Interviewer: The target is a response regulator from Streptomyces, possibly just one domain of it, and the binder is a nanobody.

Target sequence: MTAPLVPPAVPGGPLRVLICDDNTMLRTALGDVIEAQPDLVLAGSAADAAEAIRLATVERPHVVVLDVRFPGGGPYTAEQILRAVPGARVLAFSAYGDQGPRSEMAAVGVAGYLVKGITNAQLLAEVRALGAQAFRAT

Starting nanobody: DVQLQESGGGLVQAGGSLRLSCAASGSVSRFLVMGWWRQAPGKEREFVARINRRGKILLADSVKGRFTISIDSAENTLALQMNRLKPEDTAVYYCFAVTPPYYWGQGTQVTVSS

In silico complex, binder last:
């Protein structure tokens, strides 16, 4: 007797998303947007670098949405997360008009860069695109 | 390691009700979400319902008002109460749990006759 067939997986199940932003209202709103999507799940949210690195290590998110002015350093946080979880993809999320850390974020290996104020649809499209690339062999 | 075991499926007439259960075994107090997907013959899997650790529920539009999801955290058991069933609800229903990694049950057949 063979075991029953497992159903064809949704490709790896829902994408796990970590939100990193010290603004409590924005962090909550982004979490709600993520959790409204059946193909996404909120892996956690963090207000500073230490919490973000800890959560990323434990929850192994596909995508980390990371405020570039994050307490503890946006580029530092991204670098530490990518060292701890090389398969993760970091999406930098900057305030409108704040282009200062863009090249520094690129240098540490963030996979995308969006400006706050874009639509939820645009955010979700990028999260999905990056999530599809997460944990691929390179 | 986690095992998920569904129960409660069966044959029911349209308009009827069924209650599915999913028992999770293993030391898993850290599910991000638990929920249900379904697959009808010849169709892609379809999201049905899920609940997160804080009790926030997401339901597919097609089942809102008819299905209720709940979790008994003391027994580590997920339930799906399905009311006013329609022939279109006929499918294999799969329990799932999201941690790093994902866990799926083996599925339970629900058949709704007209």
């Amino acid at each position: 007797m063979t075991a029953p067939l497992v159903p064809p997986a949704v490709p790896g199940g829902p994408l796990r998303v970590l939100i990193c932003d010290d603004n409590t209202m924005l962090r909550t709103a982004l979490g709600d947007v993520i959790e409204a999507q059946p193909d996404l799940v909120l892996a956690g949210s963090a207000a500073d670098a230490a919490e973000a690195i800890r959560l990323a290590t434990v929850e192994r998110p596909h995508v980390v949405v990371l405020d570039v002015r994050f307490p503890g350093g946006g580029p530092y946080t991204a670098e530490q997360i990518l060292r701890a979880v090389p398969g993760a993809r970091v999406l930098a999320f900057s305030a409108y008009g704040d282009q200062g850390p863009r090249s520094e974020m690129a240098a540490v290996g963030v996979a995308g860069y969006l400006v706050k104020g874009i639509t939820n649809a645009q955010l979700l499209a990028e999260v999905r695109a990056l999530g599809a690339q997460a944990f691929r062999a390179t | 390691d986690v095992q998920l075991q569904e129960s409660g499926g069966g044959l029911v007439q349209a308009g009827g009700s069924l209650r599915l259960s999913c028992a999770a075994s293993g030391s898993v107090s850290r599910f991000l979400v638990m929920g249900w997907w379904r697959q009808a013959p010849g169709k892609e899997r379809e999201f049905v319902a899920r609940i997160n650790r804080r009790g926030k529920i997401l339901l597919a539009d097609s089942v809102k008002g008819r299905f209720t999801i709940s979790i008994d955290s003391a027994e580590n058991t997920l339930a799906l109460q399905m009311n006013r069933l329609k022939p279109e609800d006929t499918a294999v229903y799969y329990c799932f749990a999201v941690t790093p990694p994902y866990y799926w049950g083996q599925g339970t057949q629900v058949t709704v006759s007209s």

Where is the site?

Designer: It spans the target's proline-rich N-terminal loop, strand residues R16 and V41, an acidic helix carrying D32 and E35, the loop around P38, and the nearby E59 and R60. Numbering is sequential along each chain, rather than by an antibody scheme. Every structure and outcome here is computed, not measured.

Interviewer: The opening step is F96Y/V98F in CDR3. F96 grazes target P14, and V98 rests against target P14 and R16. What happens?

Designer: The modelled interaction gets much weaker, and the nanobody has no reliable placement. Phenylalanine may be too bulky at 98, but this step cannot separate the mutations.

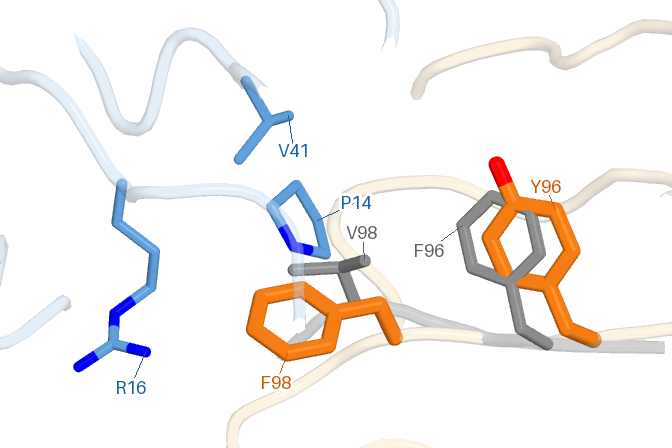
F96Y/V98F near target P14, R16 and V41, with old side chains gray, new ones orange and target residues blue. In every panel, a dashed line is a polar contact in that particular model; some don't hold up in repeat predictions, and the text doesn't count them.

Interviewer: What about L58G in CDR2? The leucine lies against target A36 and P38.

Designer: It underperforms in silico, with no dependable pose. Glycine probably leaves that small hydrophobic patch uncovered and loosens the backbone.

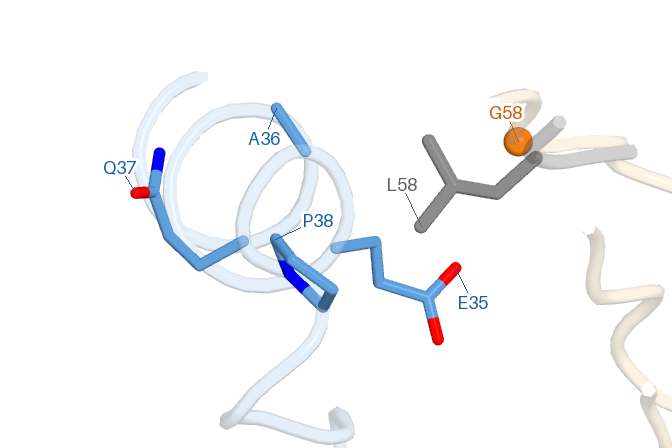
L58G beside target E35, A36, Q37 and P38.

Interviewer: And F96Y alone, at that light contact with target P14?

Designer: The modelled interaction gets stronger, making this the current lead. Tyrosine sits more fully against P14, and aromatic rings generally pair well with proline. This points to V98F as the trouble in the earlier pair.

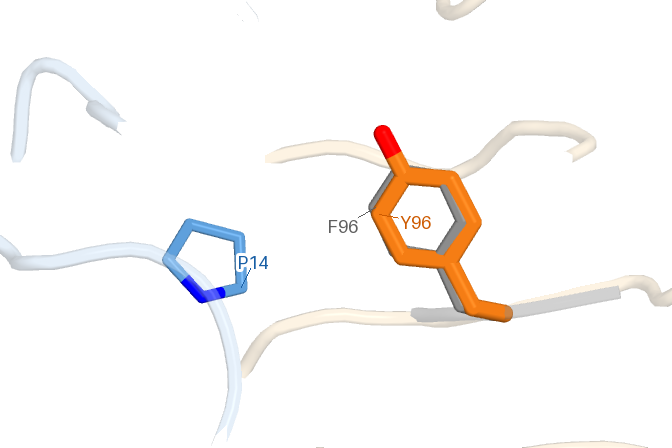
F96Y beside target P14.

Interviewer: Next, Y96P replaces the ring lying on target P14.

Designer: That underperforms the current lead by a wide margin in silico, and the pose is uncertain. Proline lacks the aromatic face and may distort the base of CDR3.

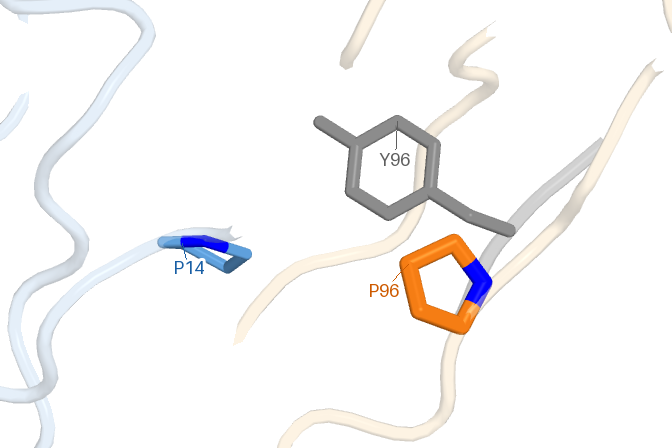
Y96P beside target P14.

Interviewer: How does L32A/L58M fare? L32, in CDR1, touches target R16, V41 and A43, while L58 covers target A36 and P38.

Designer: The modelled interaction is far weaker, without a trustworthy pose. Alanine has less reach and methionine is more flexible than leucine, so either could cost hydrophobic contact.

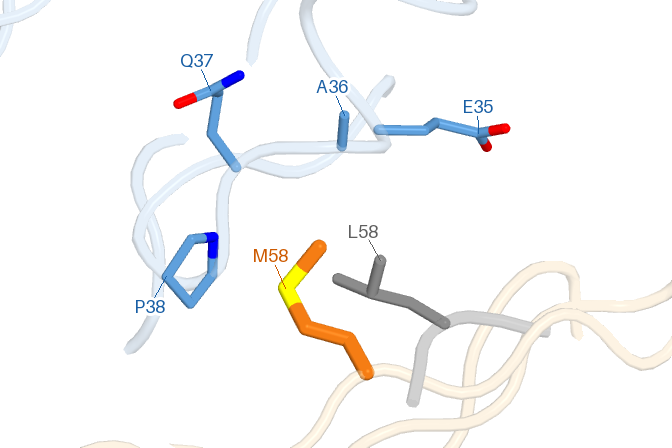
L58M with target E35, A36, Q37 and P38.

Interviewer: P100K changes a CDR3 proline that leans on target E59. What is the result?

Designer: It underperforms badly in silico. The lysine hydrogen-bonds to the backbone of target V58, and binder W104 meets target P7, so the new contacts don't explain the drop. A positive charge may be unwelcome near target R16 and R60.

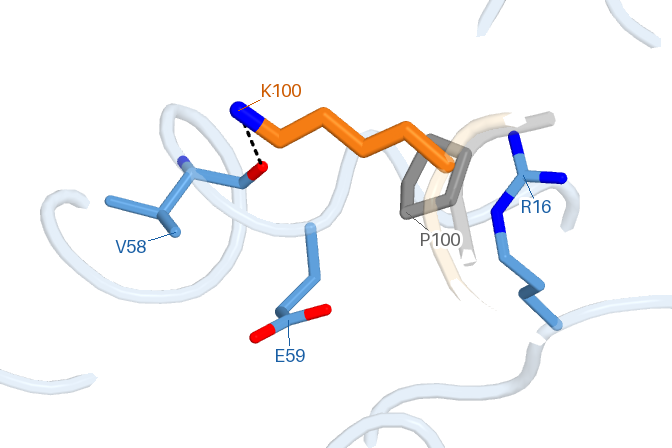
P100K near target R16, V58 and E59.

Interviewer: Now R50L/Y102L. R50, in CDR2, hydrogen-bonds to the target backbone at E35, Q37, P38 and L40. Y102, in CDR3, lies along target G12 and G13.

Designer: The modelled interaction weakens sharply, and no convincing pose emerges. Leucine's side chain cannot make arginine's hydrogen bonds, which is a plausible cause, though losing the tyrosine could also contribute.

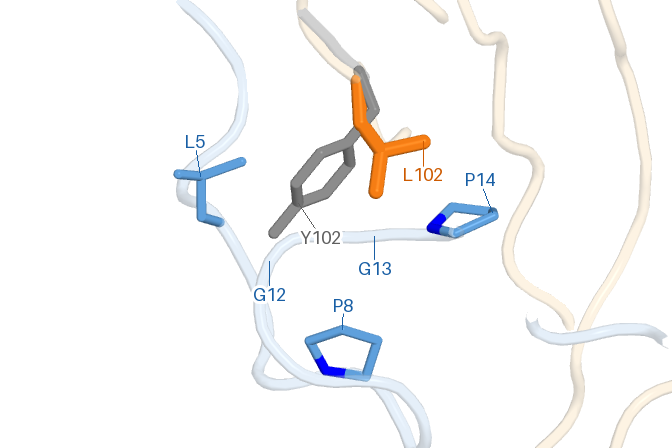
Y102L, overlaid on the earlier design's pose, with target L5, P8, G12, G13 and P14.

Interviewer: What of K56R/T99S? K56, in CDR2, forms salt bridges with target D32 and E35, and T99, in CDR3, brushes target R16.

Designer: The pair outperforms in silico and becomes the current lead. R56 keeps the D32 salt bridge and lies against E35, while S99 has no consistent contact. Arginine's broad charged group may suit the acidic helix, but neither mutation can take the credit alone.

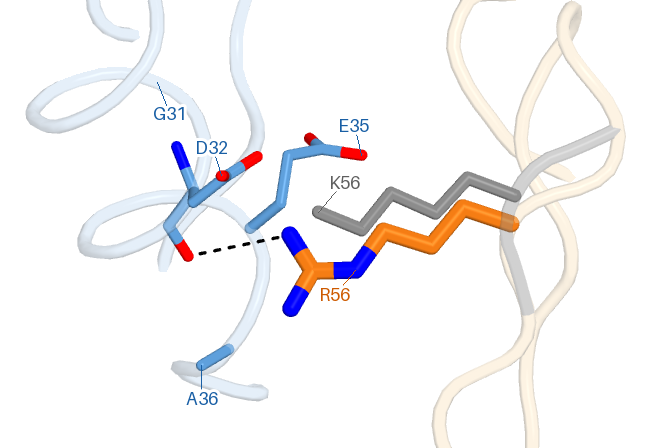
K56R with target G31, D32, E35 and A36.

Interviewer: Then comes L58Y/Y103E. L58 sits on target A36 and P38, and Y103, in CDR3, has no lasting target contact.

Designer: The modelled interaction gets much weaker, leaving the placement unresolved. Tyrosine may crowd the patch, or glutamate may unsettle CDR3. Leucine stays at 58.

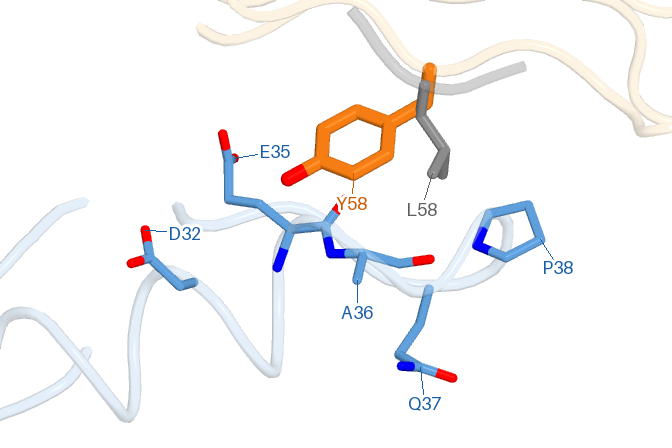
L58Y near target D32, E35, A36, Q37 and P38.

Interviewer: V33A shortens a CDR1 side chain that rests on target V41. How does that go?

Designer: The modelled interaction strengthens, and A33 joins the current lead. Alanine only skims V41, but binder L32 now reaches target E59, and binder R50 gains a salt bridge with target E35. The smaller residue may let its neighbours settle closer.

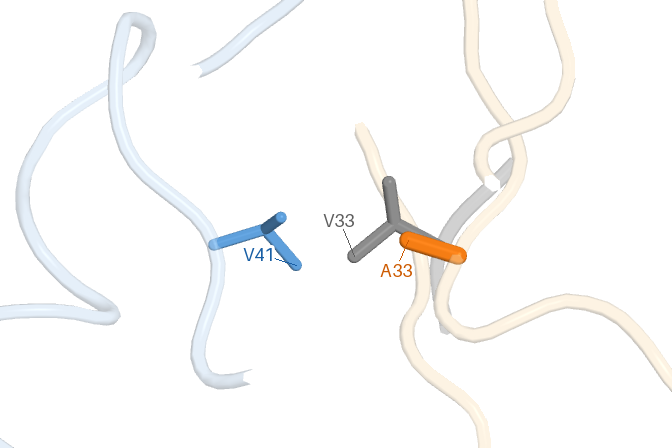
V33A beside target V41.

Interviewer: And R50N? The arginine now has that salt bridge as well as its hydrogen bonds to the target backbone.

Designer: It underperforms in silico. N50 makes no stable contact, presumably being too short. Binder R54 and R56 form salt bridges with target E35, but these apparently don't replace the backbone bonds.

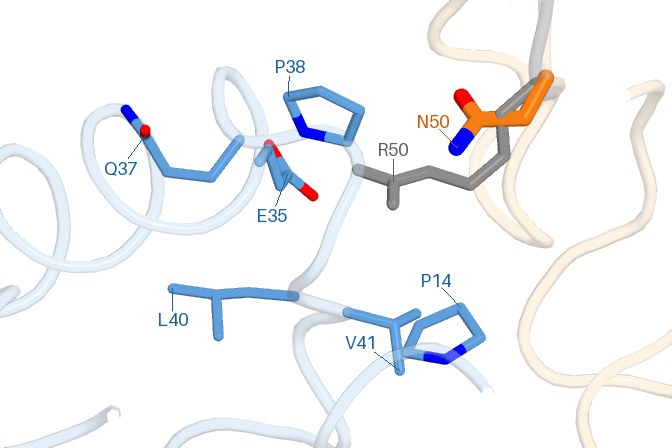
R50N with target P14, E35, Q37, P38, L40 and V41.

Interviewer: P100S/Y102Q alters CDR3, where P100 touches target E59 and R60, and Y102 lies along target G12, G13 and P14.

Designer: This outperforms in silico, so both mutations enter the current lead. S100 hydrogen-bonds to target R16 and R60, and Q102 touches G13 and bonds to the P14 backbone. Binder R45 also meets target A9, binder V98 reaches target V41, and the backbone of binder S99 bonds to R16. Neutral polar groups seem to suit the arginines and exposed backbone here, though the individual contributions are unknown.

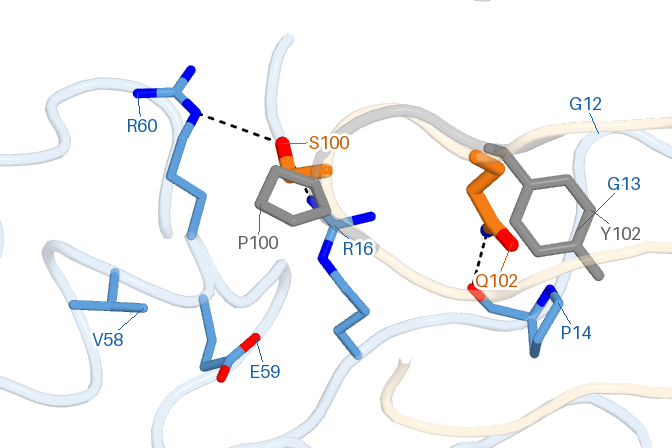
P100S/Y102Q with target G12, G13, P14, R16, V58, E59 and R60.

Interviewer: What does R56P do? R56 pairs with target D32 and lies against target E35.

Designer: The modelled interaction gets weaker. Proline loses the salt bridge and hardly reaches E35. Binder R50 and N52 lose their salt bridge and hydrogen bond to E35, and binder R45 leaves target A9, although binder Y94 finds target P8. Both the missing charge and a disturbed CDR2 probably matter.

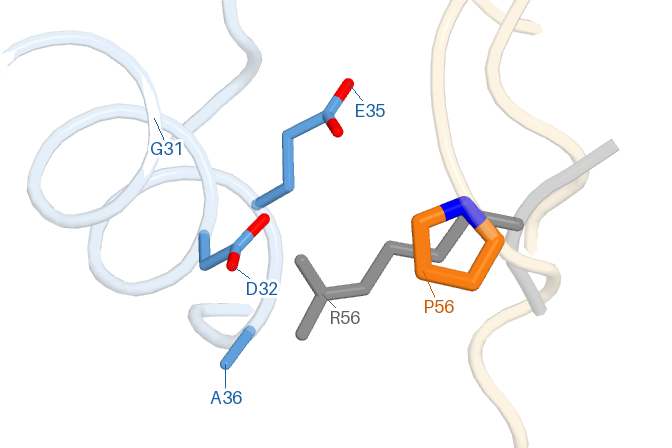
R56P with target G31, D32, E35 and A36.

Interviewer: How about R50W? Besides its backbone bonds and E35 salt bridge, the arginine now touches target V41.

Designer: In silico, it underperforms by a long way. Tryptophan merely rests against E35. Binder R54 and R56 again pair with E35, and binder R45 loses target A9. As with asparagine, the likely problem is losing arginine's combination of reach, charge and hydrogen-bond donors.

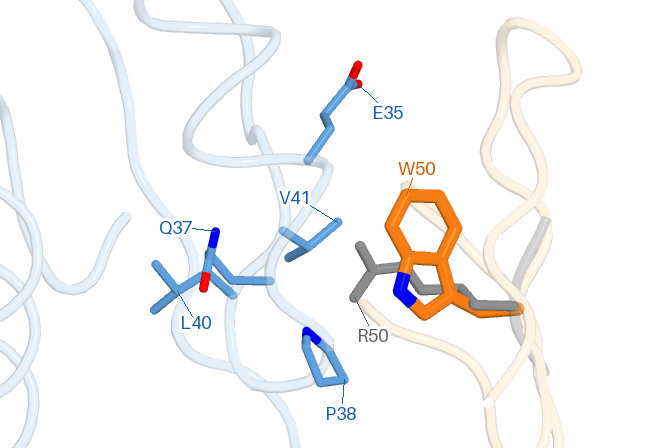
R50W with target E35, Q37, P38, L40 and V41.

Interviewer: And R30S/N52S? R30, in CDR1, makes no regular target contact, while N52, in CDR2, hydrogen-bonds to target E35.

Designer: The modelled interaction weakens. S30 stays out of contact, and S52 only grazes E35. Binder R50 loses its E35 salt bridge, and binder Q102 its bond to target P14. Serine may be too short at 52, though an effect of R30S cannot be excluded.

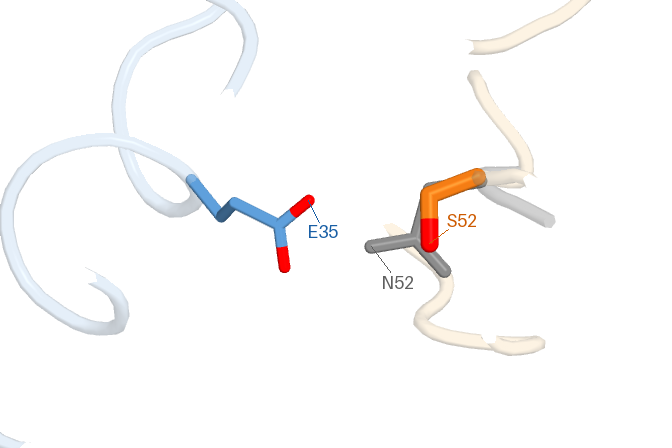
N52S beside target E35.

Interviewer: Which design is best overall?

Designer: The one carrying V33A/K56R/F96Y/T99S/P100S/Y102Q. It far outperforms the start in silico, and its interface is predicted with confidence.

Final nanobody: DVQLQESGGGLVQAGGSLRLSCAASGSVSRFLAMGWWRQAPGKEREFVARINRRGRILLADSVKGRFTISIDSAENTLALQMNRLKPEDTAVYYCYAVSSPQYWGQGTQVTVSS

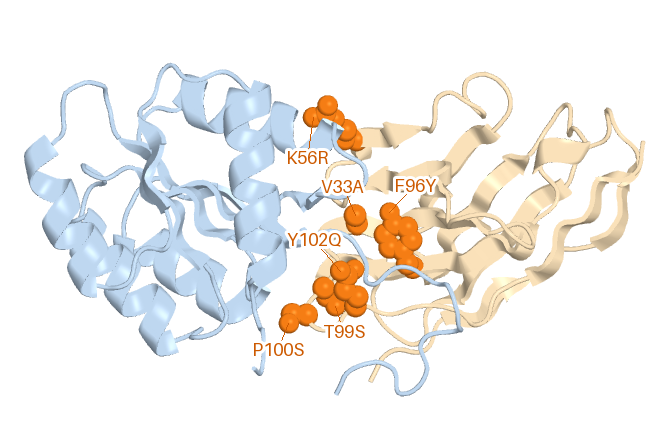
The final complex, with the target pale blue, the binder pale orange and side chains that differ from the start as orange spheres.

Interviewer: So what does this target want from a binder?

Designer: At the acidic helix and the loop after it, the predictions favor arginine at binder position 50 to hydrogen-bond the backbone, arginine at 56 for target D32, and probably asparagine at 52 for target E35. Hydrophobic contact comes from leucine at 58 on target A36 and P38, tyrosine at 96 on target P14, and L32 and V98 around target R16 and V41, with a small residue at 33. Serine at 100 and glutamine at 102 are favored as a pair, facing the target's arginines and N-terminal loop.

The predictions argue against replacing R50, against glycine at 58, proline at 56 or 96, and lysine at 100, and probably against a bulky ring at 98.